The binder covers a surface of a GNAT family acetyltransferase from Salinimicrobium marinum that takes in the target's first strand, the helix after it, the end of the chain and a nearby tryptophan. The binder is a 91-residue miniprotein that meets this surface with a helix, strands and loops.

Target sequence: MMLEVIQENLRAIRVYERIGFKISRKLKSFQGKIVPGNEKFRLEKVPFEEVIEKSSLYDEFYSWDNSGATIKRSEEIYQTFLVRNHEGRAAGYFVINPDIGYVAQLELINGPAGVVFNGLAKISPEVRLNNIYEGRTDLIDVLLKNGLVNTVNQYEMEMAV

Starting binder sequence: SLEYYISADDPADAKAALRQLSEAIRELARWIRRAAERGRPASLRRLAREYRIVKDLRRAVAAELRDARRHGSKFRLSIRLEIELPDELER

Backbone model:
């Protein structure tokens, strides 16, 4: 069993610990309006299966709600986009619920990161990313540099059953 | 196995999340009845433990929601439940 709880909610954390949950890691959430740059880009809507090899490199870092398994269970709400640079090389990809601007996954393949964010802004100019593992420092830096701000921090808590 | 993917980003979504936890509790009660009917005491004990955990979890979530409403504080819920069903109870 796994849950995510707001870090400041000490009373709830104590109750979950009493049930048998233990804190496993820290997660950060981000939201903001993307400011697109001048980098040229080409968007390509693809099945999530086309990015699984890249996504799988980060399986241990995704929260359960952003995992590839969750995306596959929720194909009716998530769209996957591959973003190519001017030269036709894959710059990165993102998985988004475009109705609400929720980005489940965003991964860089080739630079610059601005290409990916220009593509993302075309789909949703305001976005949010929940539950990024705090150890994803390079990704967090890129999010902050591209107009997102840290909003809500949670603990992941686990219980073996 | 039984799997439940429960989330709420604010108090307005919390009722749906509590209904999912209640559904998990009802499903566990059905499997407990099946284990009792088939005379499977090890399965019964394991399912009863799961049942108590999910009931305590639902109570904790309901208490967290009340506190958030009282204090006007943020409420966010994300729970993944995995409940292993005993193979001996499969048809």
């Amino acid at each position: 069993m796994m849950l995510e709880v707001i870090q400041e909610n000490l009373r709830a954390i104590r109750v979950y610990e009493r049930i048998g949950f233990k804190i496993s890691r820290k997660l950060k959430s981000f939201q903001g309006k993307i400011v697109p740059g001048n980098e040229k880009f080409r968007l390509e809507k693809v099945p999530f299966e086309e990015v699984i090899e890249k996504s799988s490199l980060y399986d241990e870092f995704y929260s359960w709600d952003n995992s590839g398994a969750t995306i596959k269970r929720s194909e009716e709400i998530y769209q996957t986009f591959l973003v190519r640079n001017h030269e036709g090389r894959a710059a990165g990809y993102f998985v988004i619920n475009p109705d609400i601007g929720y980005v489940a996954q965003l991964e860089l393949i080739n630079g610059p990161a601005g290409v990916v964010f220009n593509g993302l802004a075309k789909i949703s100019p305001e976005v949010r990313l929940n539950n990024i593992y705090e150890g994803r420092t390079d990704l967090i830096d890129v999010l902050l540099k591209n107009g997102l701000v840290n909003t809500v921090n949670q603990y992941e808590m686990e219980m073996a059953v | 196995s039984l799997e439940y993917y429960i989330s709420a980003d604010d108090p307005a979504d919390a009722k749906a999340a509590l209904r999912q936890l209640s559904e998990a509790i009802r499903e566990l009660a059905r499997w407990i009845r099946r284990a009792a009917e088939r005379g499977r005491p090890a399965s019964l004990r394991r399912l009863a433990r799961e049942y108590r955990i999910v009931k305590d979890l639902r109570r904790a979530v309901a208490a967290e929601l009340r506190d958030a409403r009282r204090h006007g504080s943020k409420f966010r819920l994300s729970i993944r439940l995995e409940i292993e069903l005993p193979d001996e109870l499969e048809r």

All structures and effects here are computed, and none has been confirmed by experiment. Each trial mutates the binder and is compared with the reference, the best design so far.

What does D9E/R76E do to the binder's loops? It is predicted to impair binding. Glu9 keeps the salt bridge to target Arg128, but Glu76 retains only target Ile6, losing arginine's hydrogen bond to Ser29 and its packing on Val152 and Gln154. That makes position 76 the likelier cause.

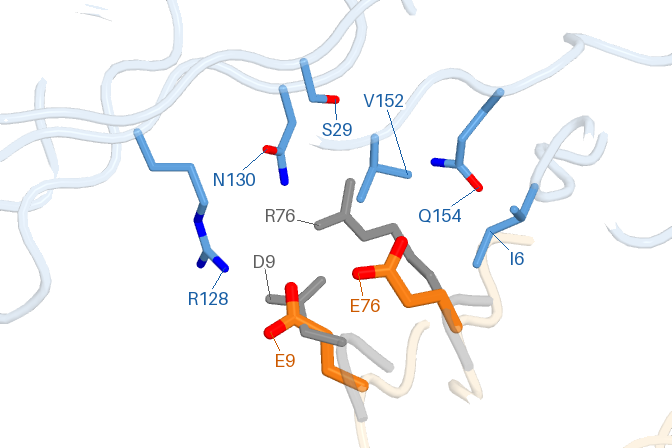
R76E and D9E near target Ile6, Ser29, Arg128, Val152 and Gln154, with old side chains gray, new ones orange and target residues blue. Only one of the repeated predictions is pictured each time, with dashes for its possible hydrogen bonds; the discussion ignores those that don't recur across predictions.

How does D56E/K74E fare? Predicted binding is about the same. On the binder's second helix, Glu56 rests on target Ile19 as aspartate did. Loop residue 74 gives up only a glancing touch on target Ile6 and Val152.

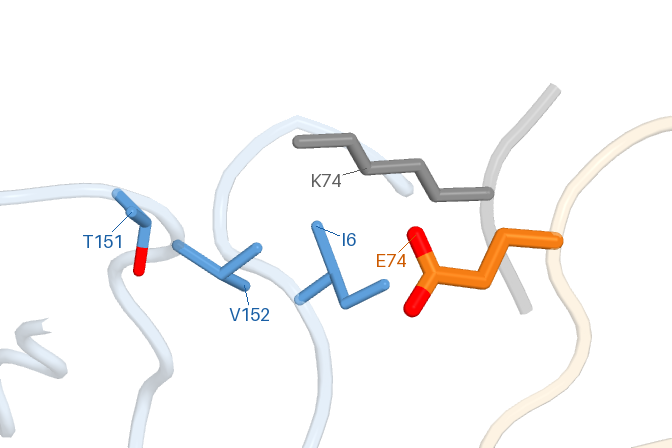
K74E beside target Ile6, Thr151 and Val152.

What about E50K/D56F, both on that helix? The pair is predicted to be tolerated, without gain. Lys50 adds a hydrogen bond to the backbone of target Val161, and Phe56 still lies on target Ile19. Binder Ile53 and Arg76 lose some packing, perhaps offsetting the new bond.

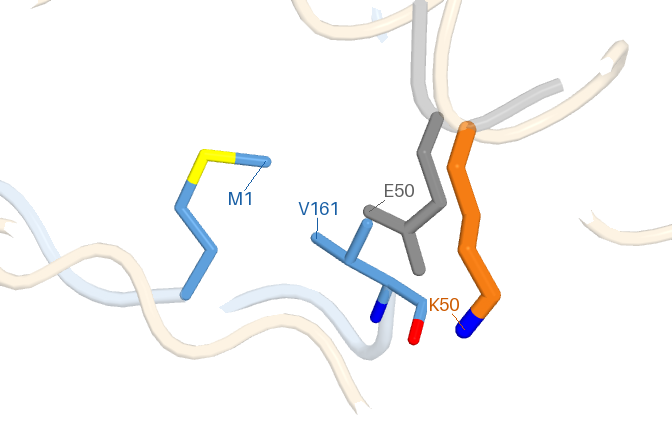
E50K beside target Met1 and Val161.

What follows from S7K/E50A/K74L? This design is predicted to bind more tightly and becomes the reference. On the first strand, Ser7 had no lasting contact, whereas Lys7 forms a salt bridge with target Asp65 and a hydrogen bond to Tyr102. Leu74 settles against hydrophobic target Ile6 and Val152, while Ala50 only grazes Val161. Both charge pairing and nonpolar packing could contribute.

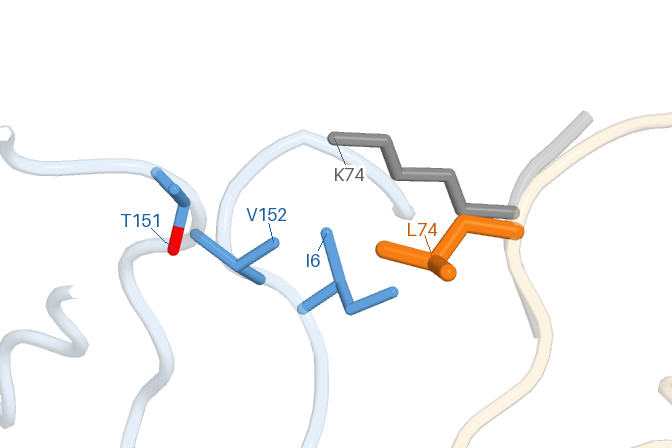
K74L beside target Ile6, Thr151 and Val152.

What is the effect of Y5L/I53W? It is predicted to be severely damaging. On the first strand, Leu5 keeps target Trp64 but loses the packing that tyrosine made on Arg73. On the helix, Trp53 adds target Val161 to isoleucine's Met1 and Met159. Leucine may reach too little or tryptophan may be too bulky; the trial cannot separate them.

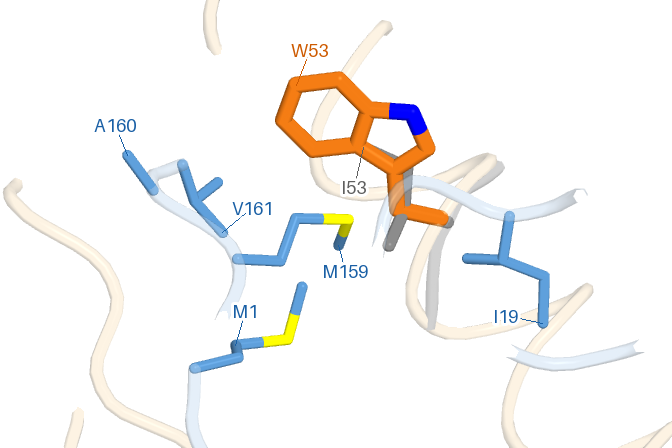
I53W among target Met1, Ile19, Met159 and Val161.

How does L65V/R80L compare? It outperforms the reference in silico and replaces it. Helix position 65 has no stable target contact either way. On the second strand, Leu80 keeps arginine's backbone hydrogen bond to target Met2 and its packing on Trp64. Leucine is a plausible partner for that ring, but the contacts do not explain the gain.

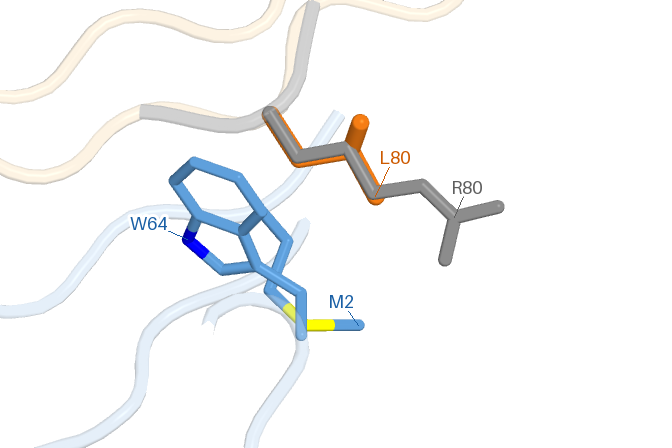
R80L beside target Met2 and Trp64.

Where does A60I/I83L lead? Predicted binding hardly moves. The larger Ile60 on the helix reaches target Val15 as well as Tyr16, while Leu83 on the second strand loosens its contact with target Met1. These shifts may cancel.

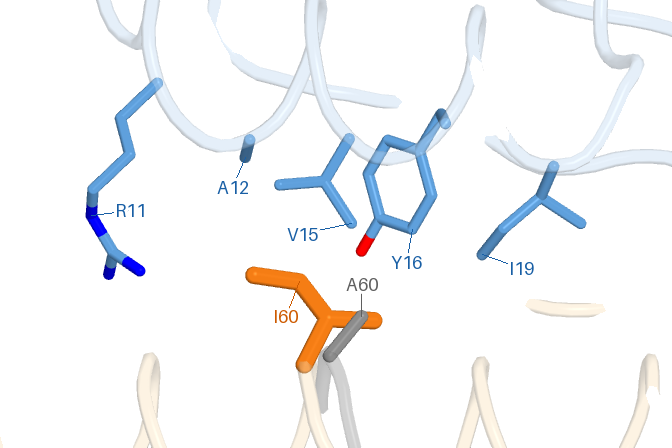
A60I facing target Ala12, Val15, Tyr16 and Ile19.

And A50L/F75M? The design performs like the reference in silico. Leu50 packs against target Val161, which alanine only brushed, and loop residue 75 loses its faint contact with target Ile6. Both positions appear peripheral.

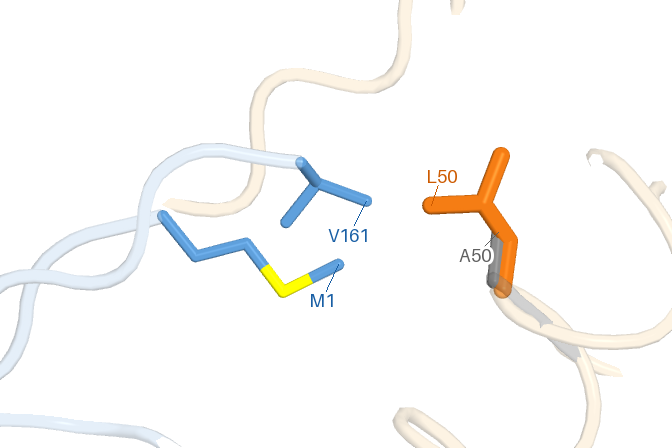
A50L beside target Met1 and Val161.

Does R49K/A63N on the helix matter? It is predicted to be neutral. Lys49 drops arginine's marginal contacts with target Met159, Ala160 and Val161, and Asn63 skims target Arg11 just as alanine did.

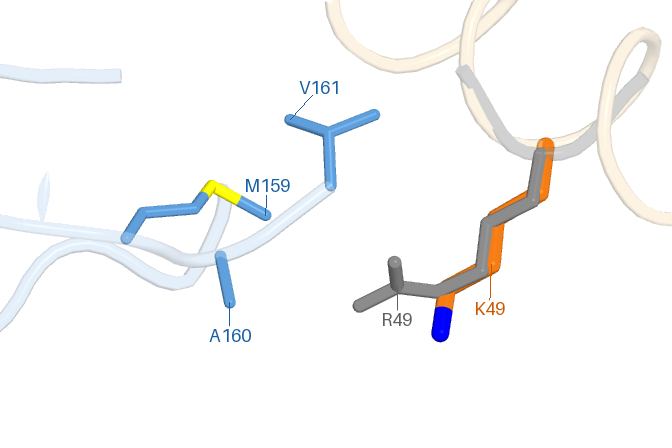
R49K near target Met159, Ala160 and Val161.

What happens in the loop with L74M/R76Q? No real change in binding is predicted. Met74 preserves the nonpolar packing on target Ile6 and Val152. Gln76 trades arginine's contacts with target Ser29 and Val152 for a hydrogen bond to Gln154, so arginine seems replaceable.

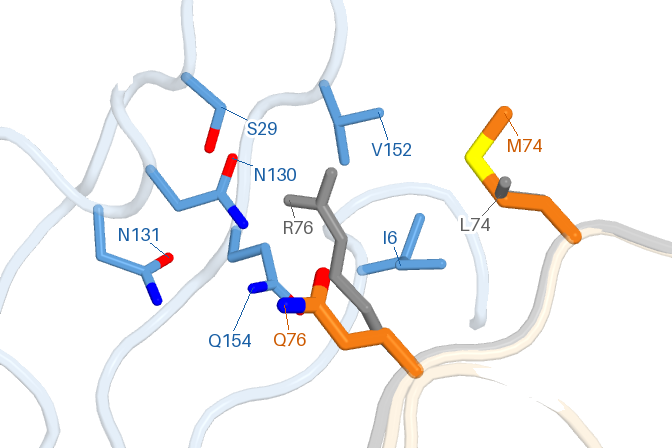
R76Q and L74M near target Ile6, Ser29, Val152 and Gln154.

How does the first strand take Y5M/I6L? The pair is predicted to be tolerated. Met5 reaches both target Trp64 and Arg73, as tyrosine does and the earlier leucine did not. Binder residue 6 stays at the fringe of Trp64, and binder Glu3 and Asp9 gain salt bridges to target Arg73 and Arg128.

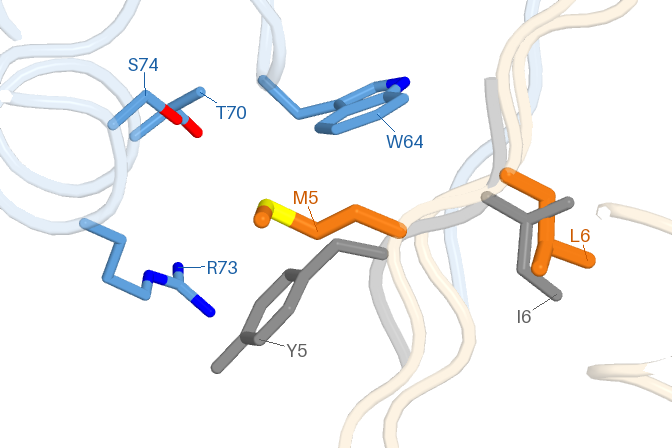
Y5M and I6L near target Trp64, Thr70 and Arg73.

What comes of L57R/L74F/I79T? The design is predicted to bind far more weakly. Helix residue Leu57 lay against target Tyr16 and Phe21. Arg57 hydrogen-bonds to Tyr16 and reaches Met1 and Leu3, but leaves Phe21 and brings charge into a hydrophobic patch, a likely cost. Phe74 also loses target Val152, and polar Thr79 on the second strand shifts to Met1, so the blame may be shared.

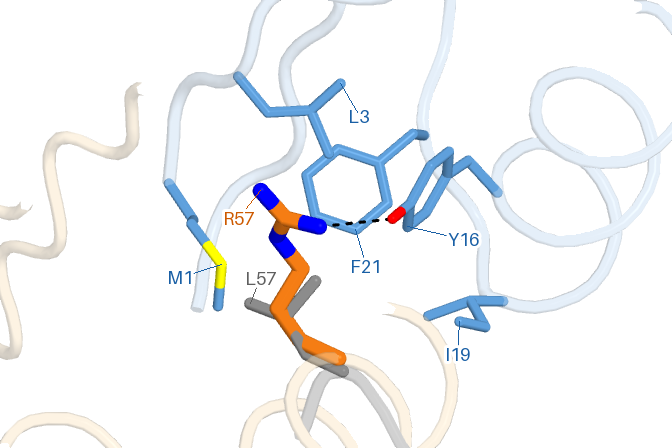
L57R among target Met1, Leu3, Tyr16 and Phe21.

What does S78K/L80V do on the second strand? It underperforms badly in silico. Both backbone hydrogen bonds survive, and Val80 packs on target Met2 and Trp64. Lys78 gains salt bridges to target Glu4 and Asp65, but serine's side-chain hydrogen bonds to Glu4 and Trp64 are gone. Binder Tyr5 and Lys7 also lose packing, suggesting that the long lysine crowds its neighbours.

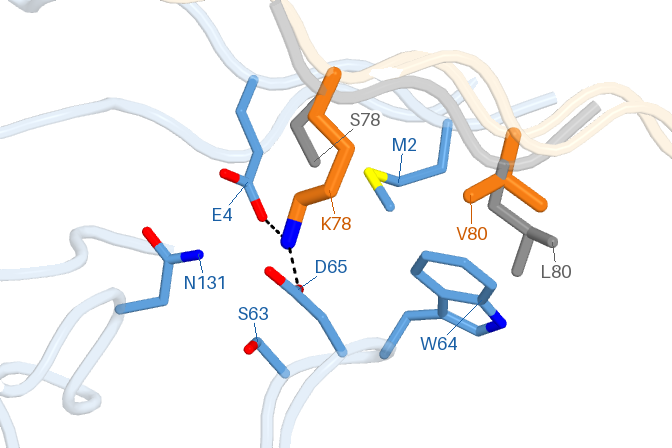
S78K and L80V near target Met2, Glu4, Trp64 and Asp65.

How does V61Y/L81Q turn out? It is predicted to impair binding sharply. On the helix, Tyr61 loses valine's light touch on target Tyr16. Strand residue Gln81 still meets target Met1, but now with a polar side chain, and binder Leu74 comes off target Ile6 and Val152. Either mutation might disturb the binder's own packing.

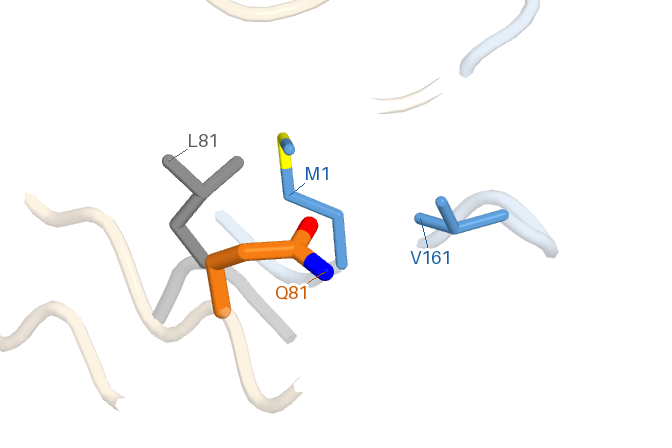
L81Q beside target Met1 and Val161.

What about A63G/R76M/L80R? Predicted binding is essentially unchanged. Gly63 loses a slight contact with target Arg11, and Met76 packs on target Ile6, Val152 and Gln154 without the Ser29 hydrogen bond. The restored Arg80 makes the same contacts as leucine, which cautions against crediting R80L alone for the earlier gain.

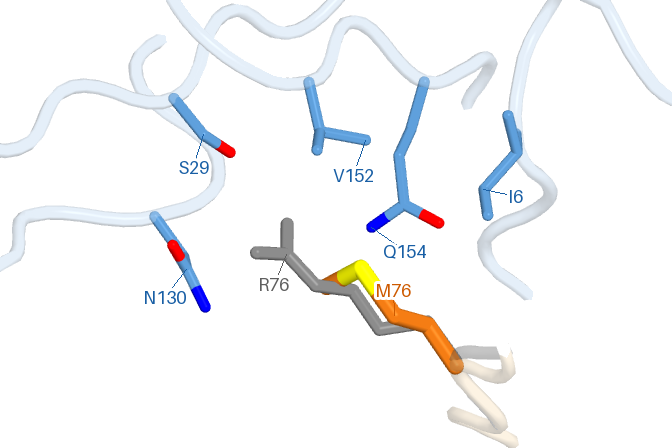
R76M among target Ile6, Ser29, Val152 and Gln154.

What is the outcome of G72P/L81I? It is predicted to be advantageous, and the design becomes the reference. Ile81 keeps leucine's nonpolar contact with target Met1, and loop position 72 has no regular target contact before or after. Binder Leu74, however, moves from target Ile6 and Val152 to Glu8 and Asn9, gaining a backbone hydrogen bond to Asn9. Proline may reshape the loop, though its effect is not isolated.

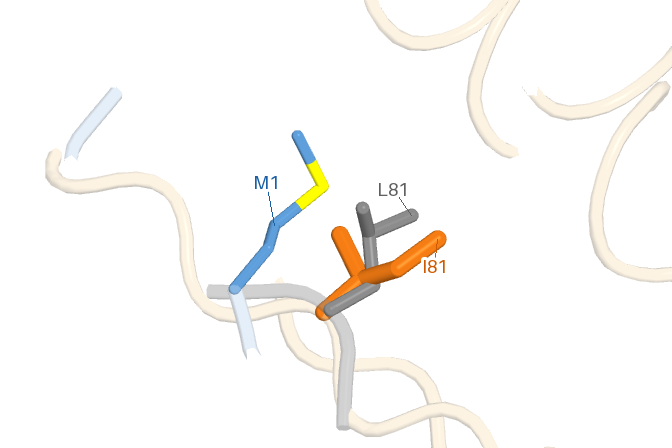
L81I beside target Met1.

How does Y5M/F75M fare? This design is predicted to bind more weakly. Met5 still packs on target Trp64 and Arg73, and Met75 grazes Ile6 as phenylalanine did, so the contacts offer no explanation. Each mutation appeared in a neutral trial earlier, suggesting that the combination or the changed reference matters.

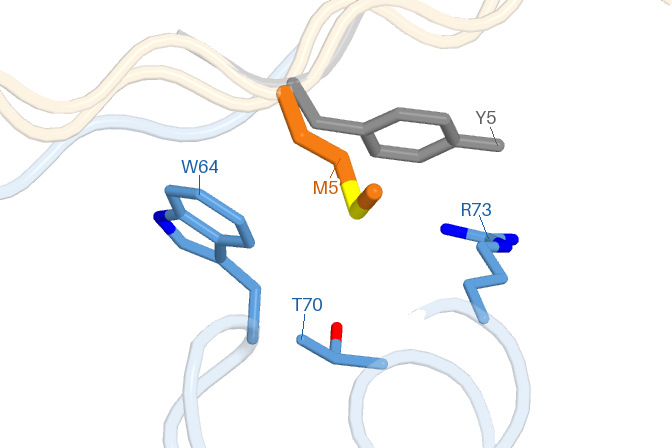
Y5M near target Trp64, Thr70 and Arg73.

The best design carries S7K/E50A/L65V/G72P/K74L/R80L/L81I. It is predicted to bind much more tightly than the start, with a confidently modelled interface.

Final binder sequence: SLEYYIKADDPADAKAALRQLSEAIRELARWIRRAAERGRPASLRRLARAYRIVKDLRRAVAAEVRDARRHPSLFRLSILIEIELPDELER

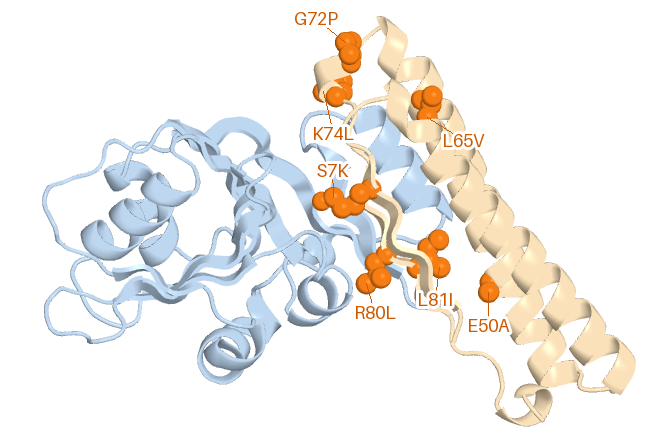
The final complex, with the target pale blue, the binder pale orange and side chains that differ from the start as orange spheres.

The predictions favor a binder that pairs its second strand with the target's first, through the backbone of positions 78 and 80, with a small serine at 78 hydrogen-bonding to target Glu4 and Trp64. They favor tyrosine at 5 against target Trp64 and Arg73, and lysine at 7 opposite Asp65. Aliphatic side chains suit binder positions 53 and 81 at target Met1, and 57 at Tyr16. Along the helix, binder Glu64 and Asp67 supply polar partners for target Asn9 and Arg11. In the loop, the best design has proline at 72 and leucine at 74, while 76 accepts arginine, glutamine or methionine. Binder positions 50, 56 and 63 appear permissive.

Because mutations came in groups, the warnings are inferences. The predictions disfavor designs with an acid at 76, charge at 57, lysine at 78, leucine at 5 with tryptophan at 53, tyrosine at 61 with glutamine at 81, or methionine at both 5 and 75.